# Varying a minibinder against a Dehalococcoides methyltransferase

The target was methylated-DNA--[protein]-cysteine S-methyltransferase from Dehalococcoides.

Target sequence: MSRVTPNGPKPVSSRVKAAAGISWGILEIQPGWVGVMASAQGICRLTLPQPGQTEALAELNPPAETIRTDSLFHPLATKLESYFQGNSTDFPFSLDLSGYTPFESQVFKTCALIPYGQTASYGQIARRIGRPKAARAVGQALHKNPVPILIPCHRVIAANGKTGGFNGGTNIKCWLLTLETRKPSG

Starting binder: MSEELKKEFKEAMEEIEELTKKADPQGRYDLFYMAYFMREAKKDNDEKLLREALRVFRELVKEAQ

All structures and binding effects here were computed predictions, and none was measured.

## Variant 1: Glu52

Lysine in place of the binder's Glu52 made for an essentially unchanged binder in the prediction, so the starting design stayed. On helix 3, glutamate had rested against target Phe166, whereas lysine only grazed target Cys174 and Thr178. Binder Ala53 gained contact with target Trp175 as binder Tyr33 lost it, and binder Phe37 and Leu49 left Phe166. These shifts may have balanced out.

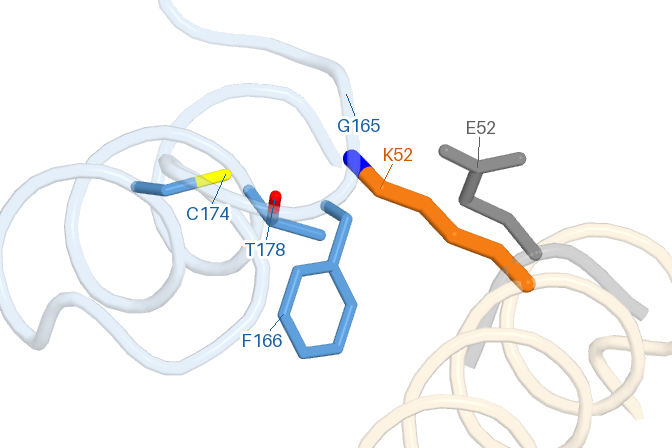
Lysine (orange) in place of binder Glu52 (gray), with target Phe166, Cys174 and Thr178 (blue). Here and below, any dashes link polar atoms that lie close in one sampled model; the text goes by what most predictions agree on, which may be fewer bonds.

## Variant 2: Tyr36 and Phe37

The variant with glutamate in place of Tyr36 and isoleucine in place of Phe37 was predicted to perform worse than the start. These helix 2 rings had covered target Pro31, Phe166, Trp175 and Leu179, and the tyrosine had hydrogen-bonded to the backbone of target Phe84. The new arrangement was uncertain, but a charge and a smaller side chain probably suited this greasy surface poorly.

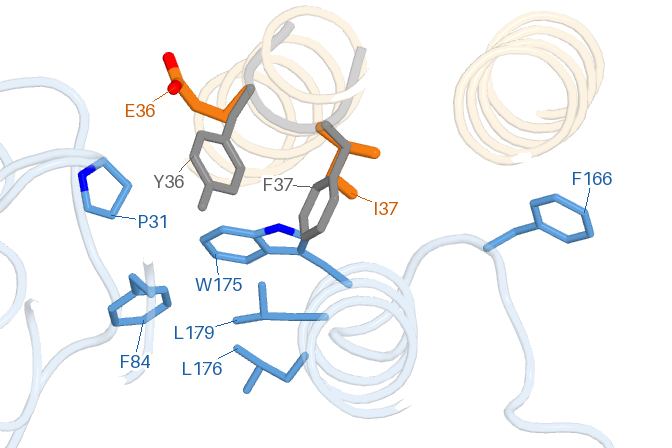
Glutamate and isoleucine at binder positions 36 and 37, with target Pro31, Phe84, Trp175 and Leu179.

## Variant 3: Tyr33 and Tyr36

Tryptophan in place of Tyr33, with phenylalanine in place of Tyr36, was expected to improve binding, and both mutations were carried forward. On helix 2, Trp33 gave up a hydrogen bond to the backbone of target Pro49, but still lay against target Pro49, Ile172 and Trp175 and now reached Phe84. Binder Phe36 stayed on target Pro31 and traded its predecessor's hydrogen bond to Phe84 for packing. Broader nonpolar contact apparently outweighed the lost bonds, though neither mutation was tested alone.

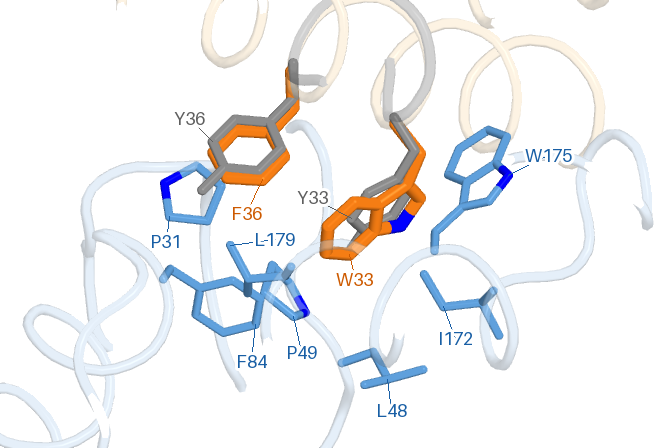
Tryptophan and phenylalanine at binder positions 33 and 36, with target Pro31, Pro49, Phe84 and Trp175.

## Variant 4: Asp46 and Leu49

Glutamate in place of Asp46 and isoleucine in place of Leu49 were expected to weaken binding relative to variant 3, the best design so far. The loop aspartate had brushed target Arg182, while the helix 3 leucine had leaned on target Phe166 and Arg182. No reliable placement emerged to explain why such conservative mutations hurt.

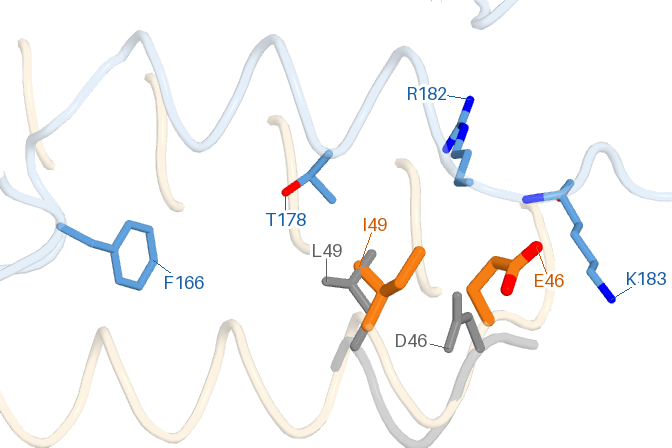
Glutamate and isoleucine at binder positions 46 and 49, with target Phe166 and Arg182.

## Variant 5: Phe32, Met34 and Leu49

For valine in place of Phe32, tryptophan in place of Met34 and glutamate in place of Leu49, the prediction was far worse than for variant 3. From helix 2, Phe32 had spanned the target's loop residues Pro31, Gly32, Pro49, Gln50 and Pro51, while the methionine had met target Trp175. The new contacts were unresolved. Valine was plausibly too short for that patch, although the added bulk or charge could also have hurt.

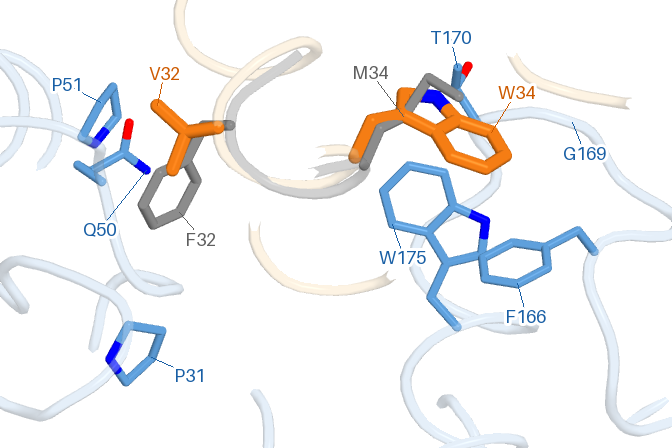
Valine and tryptophan at binder positions 32 and 34, laid onto the earlier pose, with target Pro31, Pro51 and Trp175.

## Variant 6: Asp30, Phe32 and Glu52

Glutamate in place of Asp30, serine in place of Phe32 and lysine in place of Glu52 fell far below variant 3 in predicted binding. The aspartate, on helix 2, had touched target Thr170. The complex could not be modelled confidently, but losing the ring was a likely cause: prolines pack well against aromatic faces, which small, polar serine lacks.

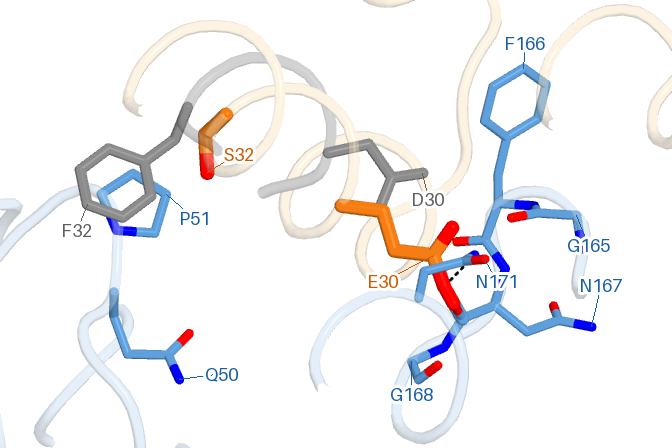
Glutamate and serine at binder positions 30 and 32, with target Gln50, Pro51 and Asn171.

## Variant 7: Tyr29 and Asp46

Phenylalanine in place of both Tyr29 and Asp46 made for a worse predicted binder than variant 3. The tyrosine, on helix 2, had lain against target Gln50. With the new geometry in doubt, either its missing hydroxyl or the loss of a negative charge near target Arg182 could have been responsible.

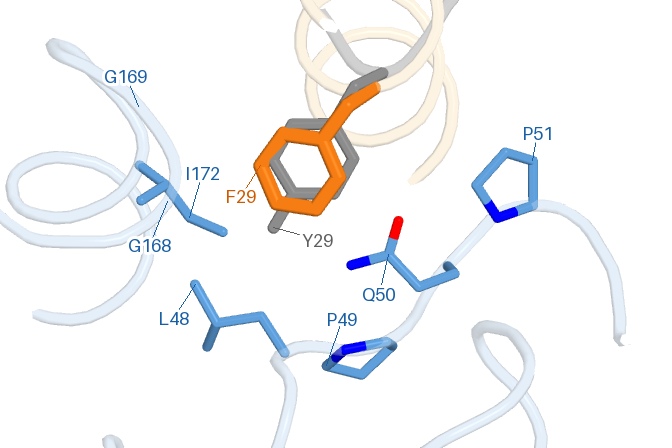
Phenylalanine at binder position 29, with target Pro49, Gln50 and Pro51.

## Variant 8: Arg28, Phe32 and Asp46

The variant with asparagine in place of both Arg28 and Asp46, and leucine in place of Phe32, was predicted to perform worse than variant 3. Its placement was unclear. The asparagines removed charges that had lightly met opposite ones on target Glu55 and Arg182. Leucine stayed hydrophobic but perhaps fitted the prolines less well than a flat ring.

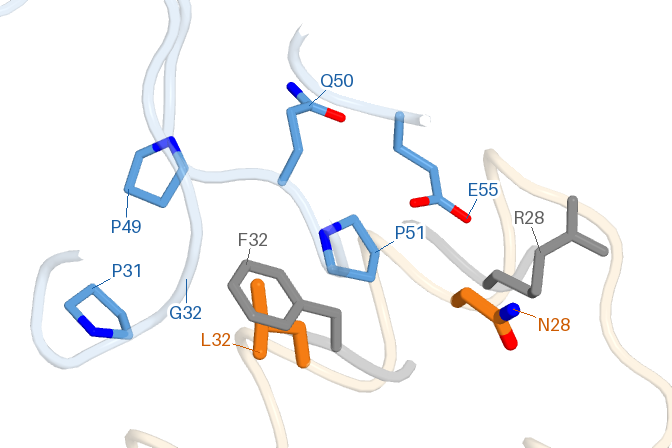
Asparagine and leucine at binder positions 28 and 32, with target Pro31, Pro51 and Glu55.

## Variant 9: Tyr29 and Phe32

Isoleucine in place of Tyr29 and serine in place of Phe32 had a strongly unfavorable computed effect on variant 3. Both rings had contacted target Gln50 from neighboring helical turns. No dependable structure resulted, but removing both probably left that loop poorly covered.

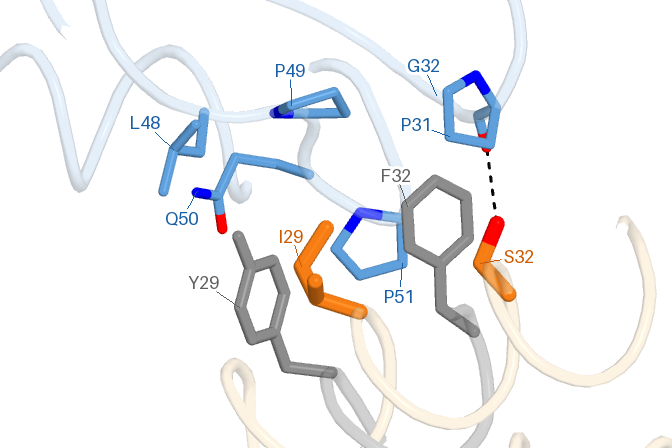
Isoleucine and serine at binder positions 29 and 32, with target Pro49, Gln50 and Pro51.

## Variant 10: Trp33, Glu47 and Leu60

Leucine in place of Trp33, aspartate in place of Glu47 and phenylalanine in place of Leu60 were expected to weaken variant 3's binding greatly. The latter two positions, on helix 3, had made little or no target contact. Although the new fit was uncertain, this suggested that leucine could not match tryptophan's reach across target Pro49, Phe84, Ile172 and Trp175.

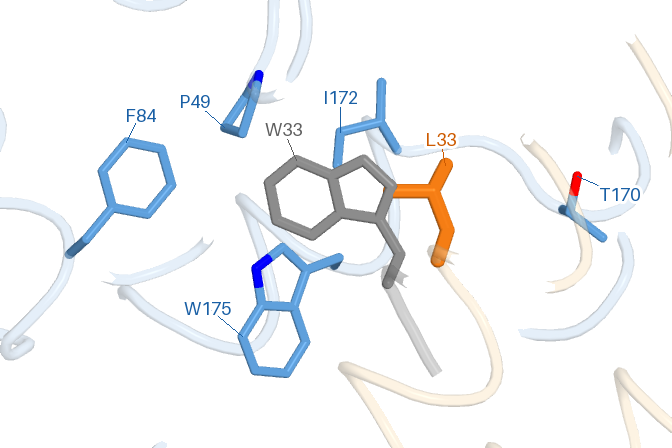
Leucine at binder position 33, with target Pro49, Phe84, Ile172 and Trp175.

## Variant 11: Asp30 and Phe32

For phenylalanine in place of Asp30 and tyrosine in place of Phe32, the prediction was far worse than for variant 3, with no trustworthy arrangement. A hydroxyl may have been unwelcome among the target's prolines, or the new ring may have crowded target Thr170.

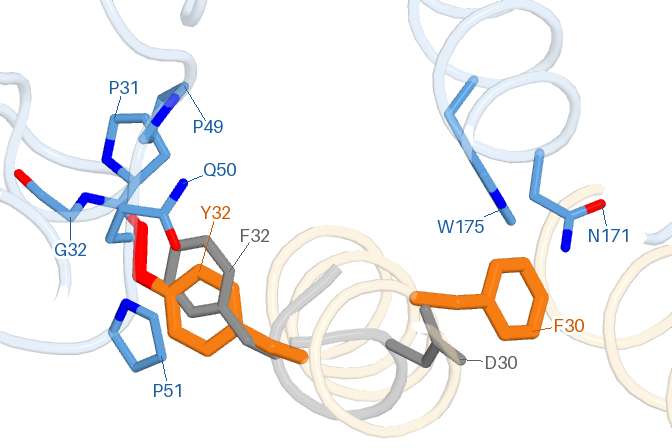
Phenylalanine and tyrosine at binder positions 30 and 32, with target Pro31, Pro51, Asn171 and Trp175.

## Variant 12: Phe32 and Met34

Serine in place of Phe32 and isoleucine in place of Met34 trailed far behind variant 3 in predicted binding. Where the binder sat was unresolved. Stripping the ring from the target's loops again seemed the likelier cause, though the methionine's contact with target Trp175 was also at stake.

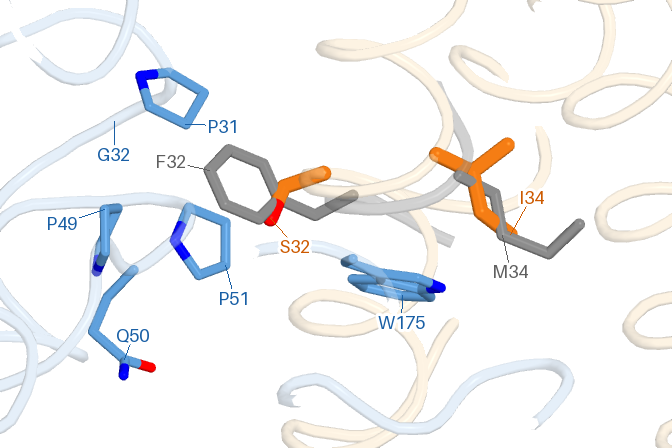
Serine and isoleucine at binder positions 32 and 34, with target Pro31, Pro49 and Trp175.

## Variant 13: Arg28, Phe32 and Asp44

Threonine in place of Arg28, arginine in place of Phe32 and glutamate in place of Asp44 made for a far worse predicted binder than variant 3. The aspartate, on helix 2, had formed a salt bridge with target Arg182. New contacts could not be assigned, but arginine probably suited the largely nonpolar loop patch badly, and the longer acid may have strained the bridge.

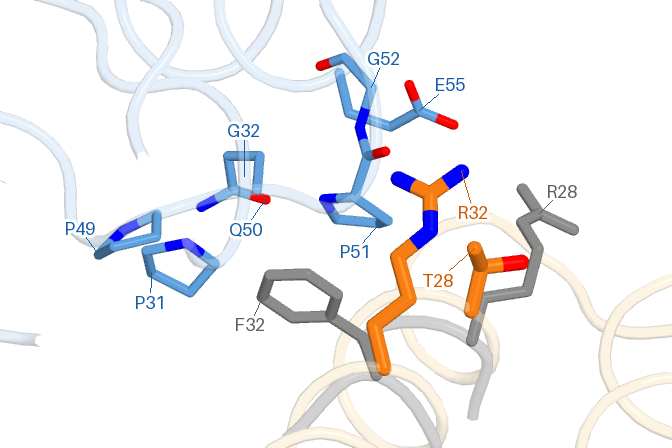
Threonine and arginine at binder positions 28 and 32, laid onto the earlier pose, with target Pro31, Pro51 and Glu55.

## Variant 14: Met34, Glu52 and Leu60

The variant with isoleucine in place of Met34, lysine in place of Glu52 and phenylalanine in place of Leu60 was predicted to perform far better than variant 3, and all three were kept. Ile34 contacted target Thr170 instead of Trp175. Lys52 hydrogen-bonded to target Thr178, whereas glutamate had only skimmed target Gly165 and Phe166. Binder Phe60 had no steady target partner, and binder Tyr29 gained a hydrogen bond to the backbone of target Pro49.

The new bonds may have helped, but no single mutation could be credited, and lysine alone had been about neutral in the starting design. Each had also appeared in a much poorer variant, where losing Phe32 or Trp33 may have masked any benefit.

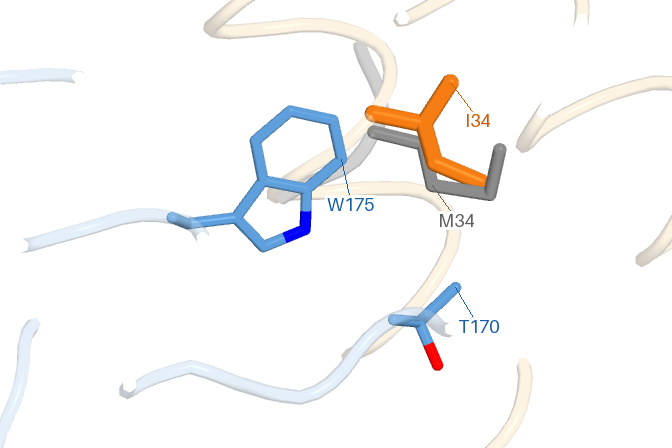
Isoleucine at binder position 34, with target Thr170 and Trp175.

## Variant 15: Glu40

Leucine in place of Glu40 had a favorable computed effect on variant 14, giving a new best design so far. On helix 2, glutamate had made only glancing contact with target Gln30, Phe84 and Arg182. Leucine settled against target Gln85 and Arg182, probably using the nonpolar stems of those polar side chains.

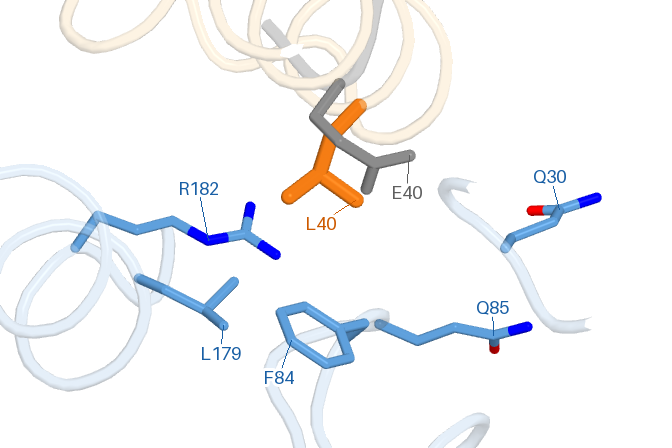
Leucine at binder position 40, with target Gln30, Phe84, Gln85 and Arg182.

## Variant 16: Phe32, Leu49 and Val56

Tryptophan in place of Phe32, alanine in place of Leu49 and isoleucine in place of Val56 were expected to weaken binding greatly relative to variant 15. Tryptophan met the same loop residues as phenylalanine. On helix 3, alanine contacted target Arg182, which leucine had only brushed, and isoleucine kept target Trp175 while adding Phe166. These contacts did not explain the loss.

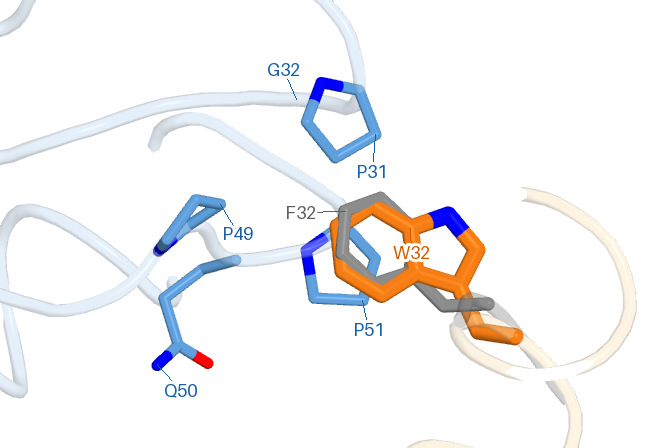
Tryptophan at binder position 32, with target Pro31, Gly32, Pro49, Gln50 and Pro51.

## What the predictions favored

Variant 15 was best overall, with a confidently modelled interface and far better predicted binding than the start. It carried Trp33, Ile34, Phe36, Leu40, Lys52 and Phe60.

Final binder: MSEELKKEFKEAMEEIEELTKKADPQGRYDLFWIAFFMRLAKKDNDEKLLRKALRVFREFVKEAQ

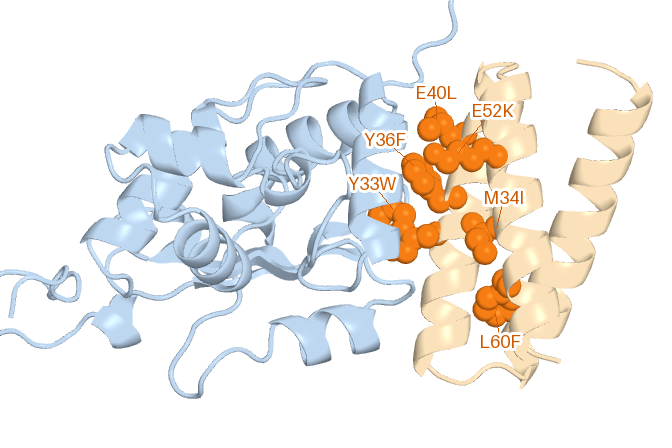
The final complex, with the target pale blue, the binder pale orange and side chains differing from the start as orange spheres.

The predictions favored an aromatic face on binder helix 2: Tyr29 and Phe32 against the target's proline-rich loops, Trp33 and Phe36 around target Pro31 and Phe84, and Phe37 on target Trp175 and Leu179. Aliphatic Leu40 and Val56 extended the binder's packing. Around it, binder Asp44 and Asp46 formed salt bridges with target Arg182, and binder Lys52 hydrogen-bonded to target Thr178.

They disfavored every variant that replaced binder Phe32, even with another aromatic residue, as well as those that removed the rings at position 33 or at 36 and 37. Those mutations always came with others, so the case for keeping each ring remained an inference, best supported for Phe32.